# Mutating a minibinder against bacterial heme oxygenase

The target is a bacterial heme oxygenase, an enzyme that opens the heme ring to make biliverdin. The site lies mostly along helices and mixes hydrophobic and charged side chains.

Target sequence: MILQRLRDATRPDHERLEDHIDLLGRPWSMPFYRSLLSKFYGLYASIEPPTFSHAEWEKMGIDTASRLKLPSLVRDLHFLGLSDADIAALPLFNEAPKADTFASALGCAYVMEGSTLGGQIISRHLKQELGLELGPDNGLSFFASYGSEVGPKWREFTGVLDFYQGSEAEQTELIESAVKAFQAFDRWLADIL

Starting binder, 63 residues: SFKEELQELIKDFKENDGEENRKEYRKRFKELLKKYDIDFDDYDDEFIDAMMILFFELGGYLF

In silico complex, binder last:
Amino acid sequence: MILQRLRDATRPDHERLEDHIDLLGRPWSMPFYRSLLSKFYGLYASIEPPTFSHAEWEKMGIDTASRLKLPSLVRDLHFLGLSDADIAALPLFNEAPKADTFASALGCAYVMEGSTLGGQIISRHLKQELGLELGPDNGLSFFASYGSEVGPKWREFTGVLDFYQGSEAEQTELIESAVKAFQAFDRWLADIL
Amino acid sequence: SFKEELQELIKDFKENDGEENRKEYRKRFKELLKKYDIDFDDYDDEFIDAMMILFFELGGYLF
């Protein structure tokens, strides 16, 4: 099954990213949190739109609008004191994976959707570390993600992967895109870690 | 730390055919959350199921 191939192929890069980012183990400050979300904005602004622009998502039963995380990043950055002009000036990740085919978009989505599950623990950790509150417009929207819907949304996404009928070449492209996306997250975040 | 104990729980889950003992691992995960005062008091079984997905399908990586 392609999901098992994805997990196996991405494991080394996933482990490296987790060890490097170390969100539960590192000290937190509001300036660091603002920097982290600013970097996530530059990454998601580059990778998320092309990822979810493919007509195949709707054909496979995915409501792409409900999956966009960039609006949550904007809300959090506003809460943290950035104006629209400040956000518009943030560096974008020019070397982000292109997600210009549906196969590559599935690989990029694997990384972004998978992170939503751990976000449920991370958002509560940050509530404690930074004195923030859970809820809309309280600075934790990105990590809180889908809230109680993270499980159902993940199962819906893996359903797409389970029924994906791509050629062997397309499945390889999907897997390589996920690997590259983990590496891209790690590279892009490195200067603030 | 929570991270170290979570990683140990995940390792034990994988080594002991965790699917066959899923109910026990769900209980141990809830106990770990309480030990570190992580506020999940308002969560239902859907949240716990989502976290068990994190164990089984994503290898316990939080990001």
């Amino acid at each position: 099954m392609i999901l098992q191939r994805l997990r196996d192929a991405t494991r080394p890069d996933h482990e490296r990213l987790e060890d490097h980012i170390d969100l539960l183990g590192r000290p937190w400050s509001m300036p660091f949190y603002r920097s982290l979300l600013s970097k996530f904005y530059g990454l998601y602004a580059s990778i998320e739109p092309p990822t979810f622009s493919h007509a195949e998502w709707e054909k496979m039963g995915i409501d792409t609008a409900s999956r966009l995380k960039l609006p949550s990043l904007v809300r959090d950055l506003h809460f943290l004191g950035l104006s629209d002009a400040d956000i518009a000036a943030l560096p974008l990740f020019n070397e982000a994976p292109k997600a210009d085919t549906f196969a590559s978009a599935l690989g990029c989505a694997y990384v972004m959707e998978g992170s939503t599950l751990g976000g449920q623990i991370i958002s509560r950790h940050l509530k404690q570390e930074l004195g923030l509150e859970l809820g809309p417009d309280n600075g934790l929207s990105f990590f809180a993600s889908y809230g109680s819907e993270v499980g159902p949304k993940w199962r819906e996404f893996t359903g797409v992967l389970d029924f994906y009928q791509g050629s062997e070449a397309e499945q390889t492209e999907l897997i390589e895109s996920a690997v590259k996306a983990f590496q891209a997250f790690d590279r892009w975040l490195a200067d603030i870690l | 730390s929570f991270k170290e104990e979570l990683q140990e729980l995940i390792k034990d889950f994988k080594e002991n055919d965790g699917e066959e003992n899923r109910k026990e691992y769900r209980k141990r995960f809830k106990e770990l959350l309480k030990k570190y005062d992580i506020d999940f008091d308002d969560y239902d079984d859907e949240f716990i199921d989502a976290m068990m997905i994190l164990f089984f399908e994503l290898g316990g990586y939080l990001f």

Nothing here comes from an experiment: the structures and all effects on binding are model predictions.

## I38L/F63I

I38L/F63I is expected to help relative to the starting design. At the binder's C-terminus, Ile63 keeps the phenylalanine's contacts with target Leu17 and Phe40, reaches less of the surrounding pocket, and adds a backbone hydrogen bond to target Glu18. Binder Leu38 loses the isoleucine's contact with target Arg124. The contacts don't clearly explain the gain, and both mutations carry forward.

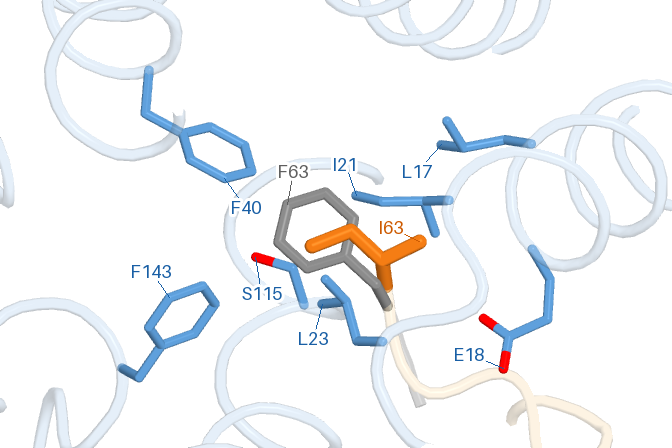
F63I near target Leu17, Glu18 and Phe40, with the old side chain gray, the new one orange and target residues blue. These views use one predicted model apiece and draw its polar contacts as dashes; the description keeps to bonds found in a majority of the models.

## F47Q/L58Y

F47Q/L58Y outperforms the best design so far by a wide margin in silico. In the binder's third helix, Tyr58 retains the leucine's contacts with target Tyr110, Gly114, Leu117 and Trp154 and also reaches His14. Gln47 gives up the phenylalanine's packing against target Gln120, Ile121 and Arg124. A better-filled aromatic pocket around residue 58 is a plausible cause, though neither mutation is tested alone. Both are kept.

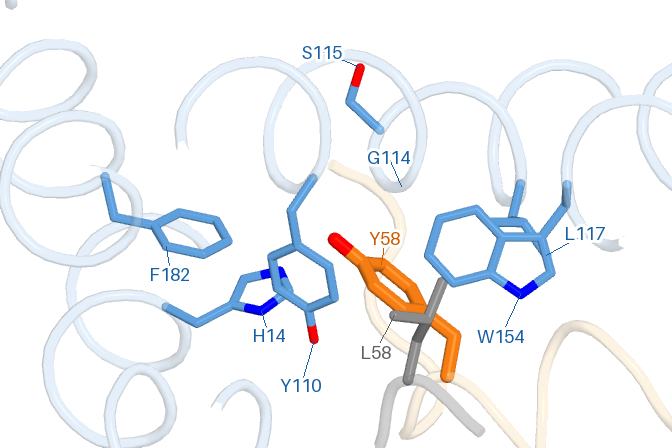
L58Y among target His14, Tyr110, Leu117 and Trp154.

## F40M/Y61F

F40M/Y61F is predicted to be strongly deleterious. In the loop before the third helix, binder Phe40 lies against target Gln120, Ile121 and Arg124, whereas methionine reaches only Arg124. In the binder's tail, removing the Tyr61 hydroxyl preserves contact with target His14 but loses Glu15 and Glu18. Either loss could be responsible.

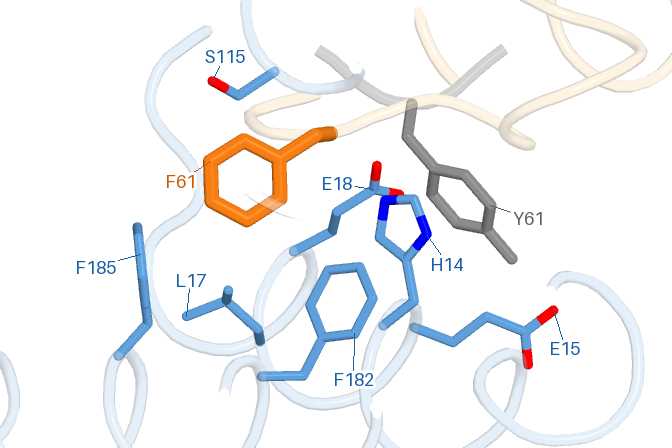
Y61F beside target His14, Glu15 and Glu18.

## F40W/I53F

Combining F40W with I53F is expected to hurt badly. Binder Trp40 trades target Ile121 and Arg124 for Leu134, while Phe53, at a previously unengaged helix position, meets target Arg7 and Trp154. The binder shifts and its Asp42 loses a salt bridge to target Arg124, suggesting that the added bulk doesn't fit the original arrangement.

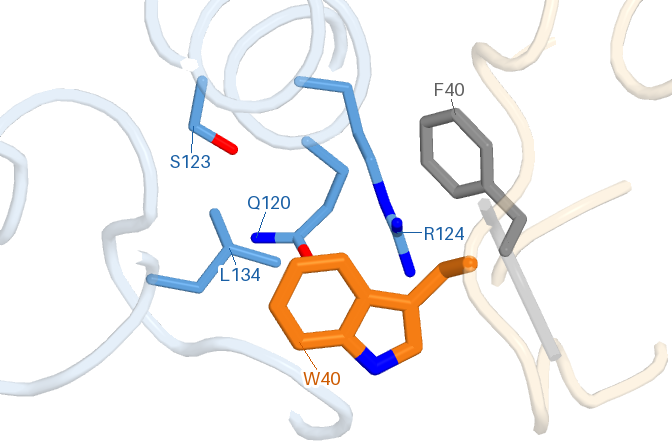
F40W near target Gln120, Arg124 and Leu134, with the old binder laid onto the new pose.

## K3M/Y58L

The K3M/Y58L mutant underperforms in silico. In the binder's first helix, Met3 exchanges a salt bridge to target Asp19 for contact with Leu24. Leucine at 58 still touches target Gly114 and Trp154 but misses His14, Tyr110 and Leu117. This fits a pocket that prefers a ring, although the lost charge pair may also matter.

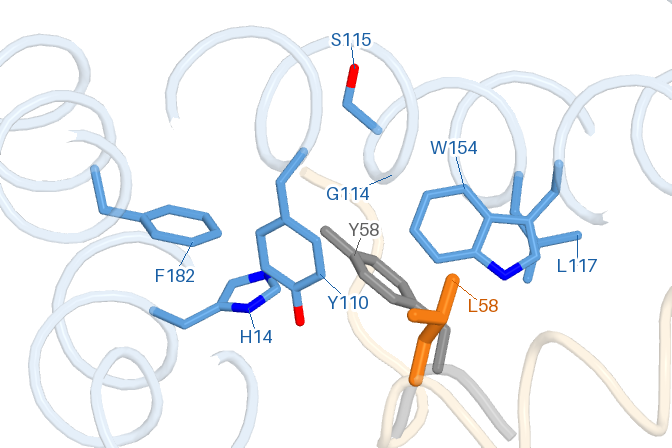
Y58L among target His14, Tyr110, Gly114 and Trp154.

## L54K/Y61N

For L54K/Y61N, the predicted effect is severely deleterious. Binder Leu54, in the third helix, rests against target Gly151; lysine instead lies along Leu117 and Trp154, where its charge is probably poorly accommodated. Binder Asn61 still meets target His14 and Glu18, but it loses Glu15 and has no ring to offer the histidine.

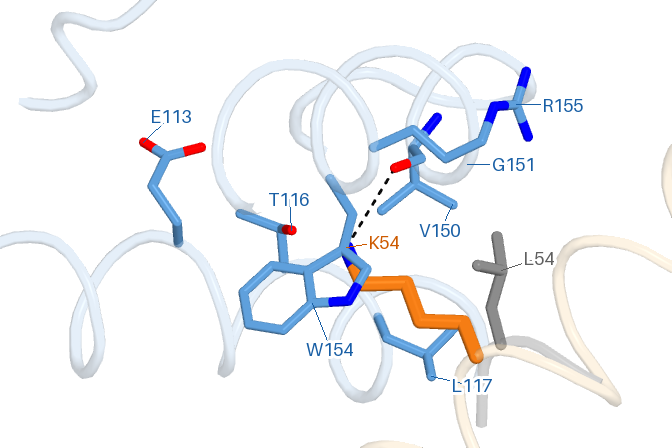
L54K near target Leu117, Gly151 and Trp154.

## F55N/I63M

F55N/I63M falls far behind the best design so far in silico. Binder Phe55 covers target Leu117, Gly118 and Ile121, and asparagine replaces that hydrophobic cover with a hydrogen bond to the Leu117 backbone. Binder Met63 keeps target Phe40 and reaches Tyr44, Ser115 and Phe185, but leaves Leu17, Ile21 and the backbone bond to Glu18. The whole binder also moves, making blame hard to assign.

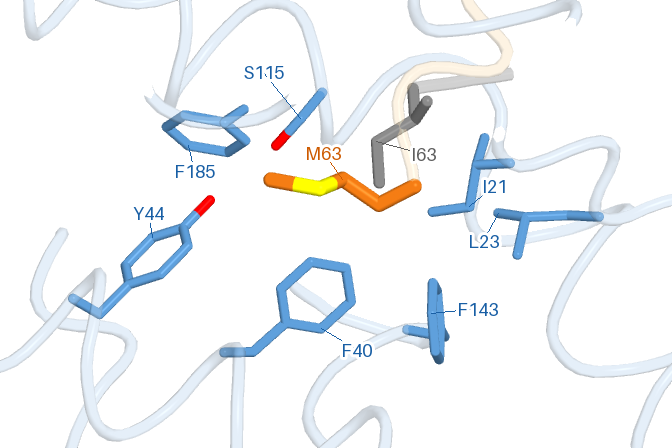
I63M among target Phe40, Tyr44, Ser115 and Phe185.

## K3F/F40H

K3F/F40H is expected to hurt a great deal. Binder Phe3 loses the salt bridge to target Asp19 and finds no lasting partner. His40 hydrogen-bonds to target Arg124 but no longer covers Gln120 or Ile121, and the binder repositions. A smaller, more polar ring may be a poor match for that patch.

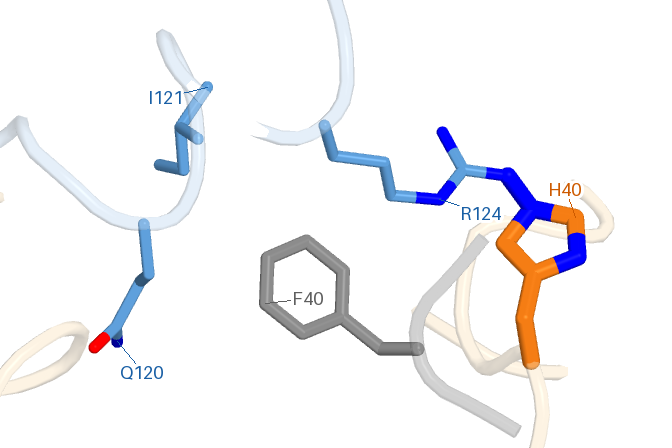
F40H beside target Gln120, Ile121 and Arg124.

## E57N/Y61D

E57N/Y61D is predicted to be highly deleterious. In the third helix, binder Glu57 only grazes target Arg7, and Asn57 makes a backbone hydrogen bond to it. The likelier trouble is binder Asp61, which still touches target His14 but replaces the tyrosine ring with a negative charge close to Glu18.

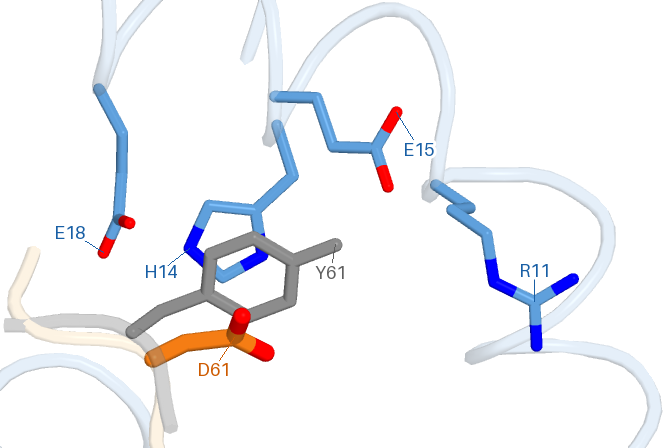
Y61D near target His14, Glu15 and Glu18.

## F40D/L54I

In silico, F40D/L54I underperforms heavily. Binder Asp40 forms a salt bridge with target Arg124, but binder Asp42 loses its own, and the ring's packing against target Gln120 and Ile121 disappears. Ile54 adds target Leu117 and Val150 to its Gly151 contact. The loop seems to sacrifice hydrophobic surface merely to relocate a charge pair.

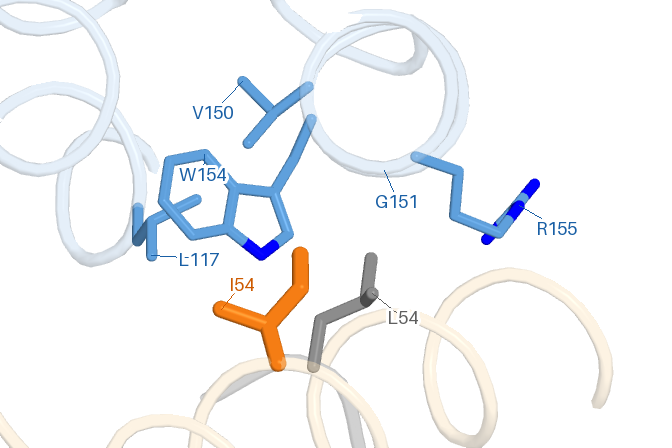
L54I near target Leu117, Val150 and Gly151.

## D39Y/L62Y

D39Y/L62Y is expected to hurt substantially. Binder Asp39 makes a backbone hydrogen bond to target Arg124, whereas Tyr39 makes no stable contact. In the tail, Tyr62 retains target Leu24 and the backbone bond to Glu18 but loses Ile121 and Ile122. A branched aliphatic side chain may nestle against those isoleucines more easily.

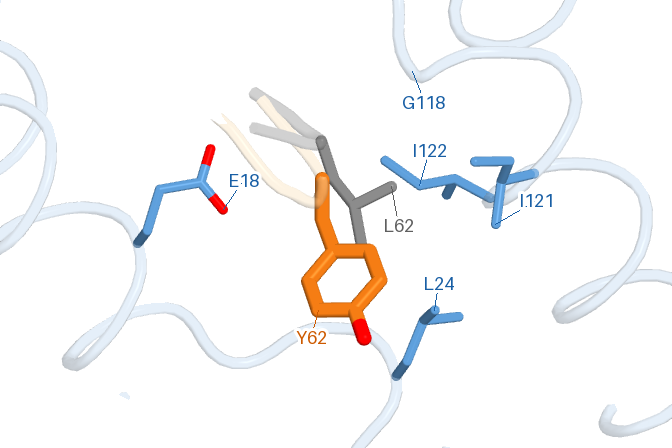
L62Y among target Glu18, Leu24, Ile121 and Ile122.

## M51S/I63L

The prediction for M51S/I63L is deleterious. Binder Met51, in the third helix, just brushes target Gln120, and serine has no steady partner. Leu63 keeps target Leu17, Phe40 and the backbone bond to Glu18 while swapping Ile21 for Ser115. These small contact changes leave the decline largely unexplained.

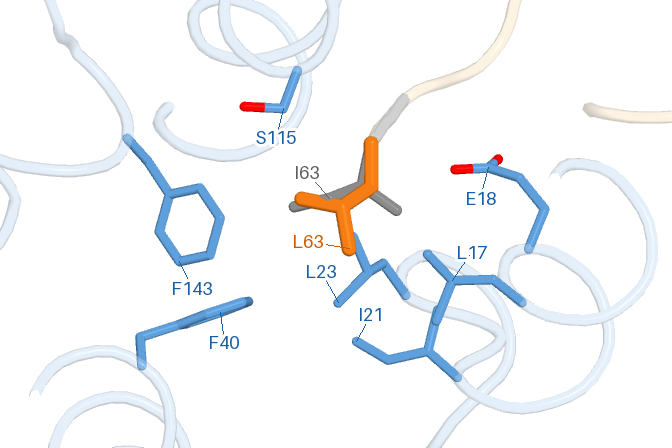
I63L among target Leu17, Ile21, Phe40 and Ser115.

## Y58Q/L62F

With Y58Q/L62F, the binder underperforms sharply in silico. Gln58 gains a hydrogen bond to target Arg7 but abandons His14, Tyr110 and Gly114. Phe62 leaves target Leu24 and Ile121 for Ile21, Leu23, Phe40 and Phe143, partly the territory of binder Ile63. The binding pose changes, perhaps because one pocket is underfilled while another is crowded.

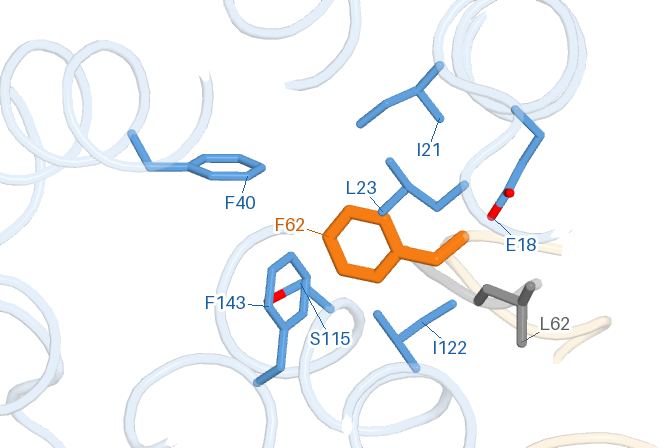
L62F among target Ile21, Leu23, Phe40 and Phe143.

## L54I/L62A

L54I/L62A is expected to hurt. Binder Ile54 trades target Gly151 for Leu117, Val150 and Trp154, while binder Tyr58 loses touch with that same leucine. Ala62 preserves the backbone bond to target Glu18 and contact with Ile122, but no longer reaches Leu24 or Ile121, probably leaving a hydrophobic gap.

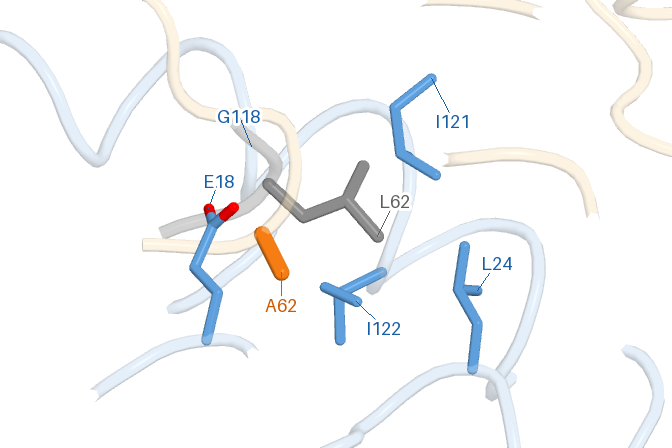
L62A near target Leu24, Ile121 and Ile122.

## F2Y/I53M

F2Y/I53M underperforms the best design so far in silico. In the binder's first helix, Tyr2 touches target Leu24 just as phenylalanine does, and residue 53 stays off the interface. Nothing local accounts for the result, though elsewhere binder Leu38 and Phe55 lose target Ile121 and Leu117, respectively.

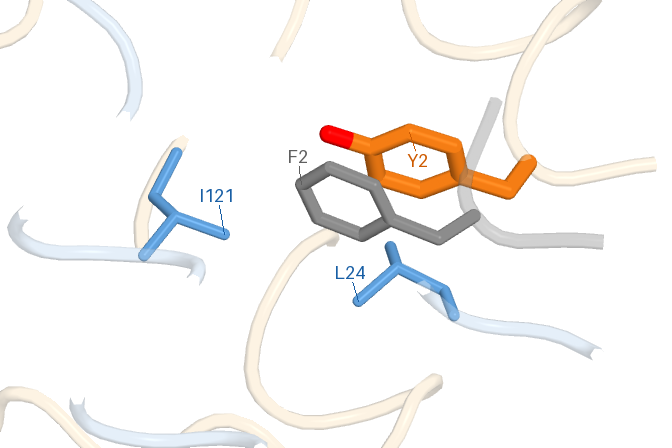
F2Y beside target Leu24 and Ile121.

## L54A/Y58W

L54A/Y58W is predicted to be beneficial. Binder Trp58 keeps all the tyrosine's partners, extends to target Phe182 and hydrogen-bonds to the Gly114 backbone, presumably through its indole NH. One helical turn away, Ala54 sits against target Leu117 and Trp154 instead of Gly151. The small side chain may make room for the large one, but their effects aren't separated. This mutant becomes the best design so far.

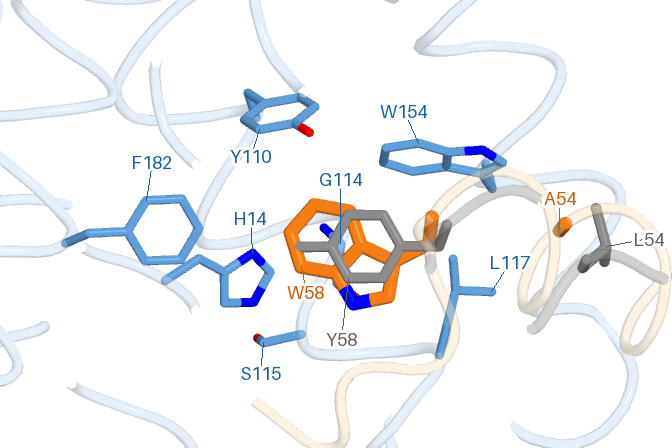
Y58W and L54A with target His14, Gly114, Leu117, Trp154 and Phe182.

## E57L/L62M

E57L/L62M is expected to hurt considerably. In the best design so far, binder Glu57 touches target Leu3, hydrogen-bonds to Trp154 and makes a backbone bond to Arg7; leucine merely skims Arg7. Binder Met62 keeps its backbone bond but loses packing against target Glu18 and Ile121. Both the missing polar contacts and the looser tail could contribute.

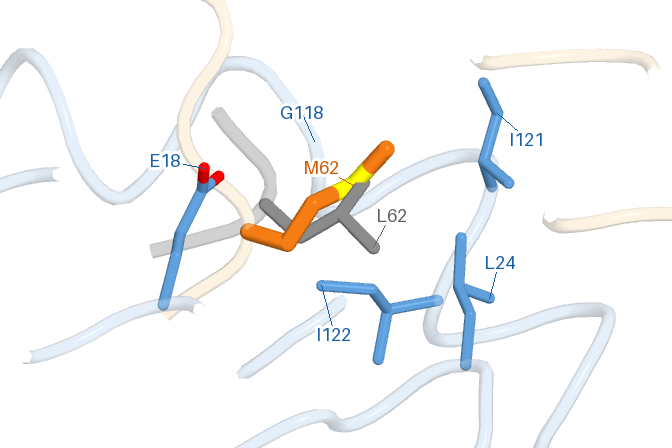
L62M among target Glu18, Leu24, Ile121 and Ile122.

## L38W/F55L

L38W/F55L is predicted to be neutral. Binder Trp38 keeps target Ile121, Arg124 and His125 and adds Leu24, while Leu55 holds target Leu117 but loses Gly118 and Ile121. The changes may offset each other, or each may matter little. Neither is carried forward.

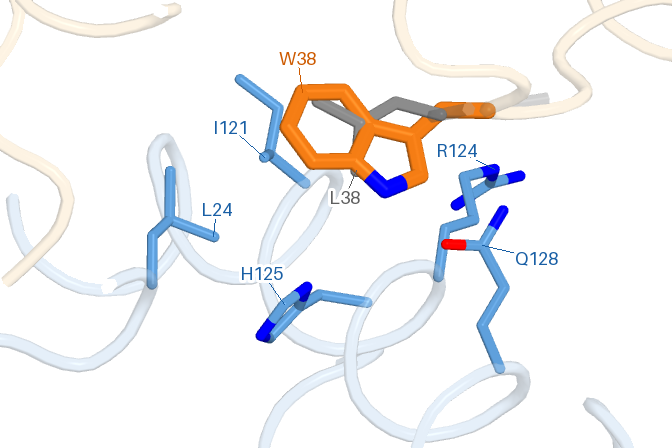
L38W near target Leu24, Ile121, Arg124 and His125.

## The final design and what this target wants

The best design overall is I38L/F47Q/L54A/L58W/F63I relative to the start, which it greatly outperforms in silico, and its interface is predicted with confidence.

Final sequence: SFKEELQELIKDFKENDGEENRKEYRKRFKELLKKYDLDFDDYDDEQIDAMMIAFFEWGGYLI

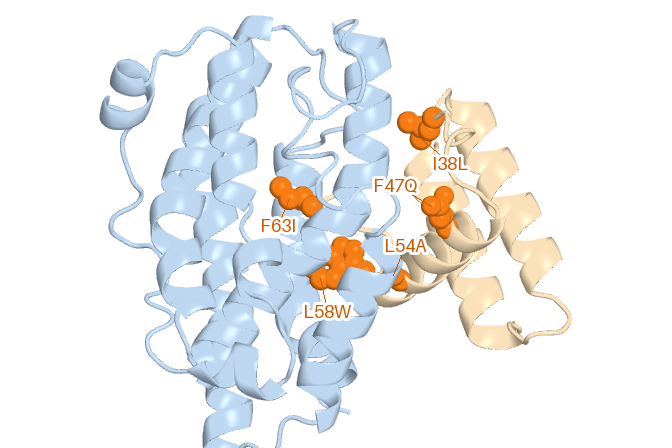
The final complex, with the target pale blue, the binder pale orange and side chains that differ from the start as orange spheres.

Because the mutations come in pairs, preferences at single positions are inferences. The predictions favor a large aromatic at binder position 58, in the pocket formed by target His14, Tyr110, Gly114, Leu117 and Trp154. Tryptophan paired with alanine at 54 does best. Beside it, Glu57 supplies hydrogen bonds, and position 55 appears to need a hydrophobic side chain against target Leu117.

In the binder's tail, they favor Tyr61 against target His14, Glu15 and Glu18, Leu62 against target Leu24, Ile121 and Ile122, and Ile63 against target Leu17, Ile21 and Phe40, with backbone hydrogen bonds to Glu18. In the binder's loop, they favor Phe40 across target Gln120, Ile121 and Arg124, with binder Asp39 and Asp42 holding that arginine. Binder Lys3 complements target Asp19.

The predictions argue against an acid at binder position 61, lysine at 54, small polar residues at 55 or 58, and every tested replacement at 40 and 62. Several poorly performing mutants gain a hydrogen bond or salt bridge, so on this target such a bond is not expected to repay the loss of well-fitted hydrophobic packing.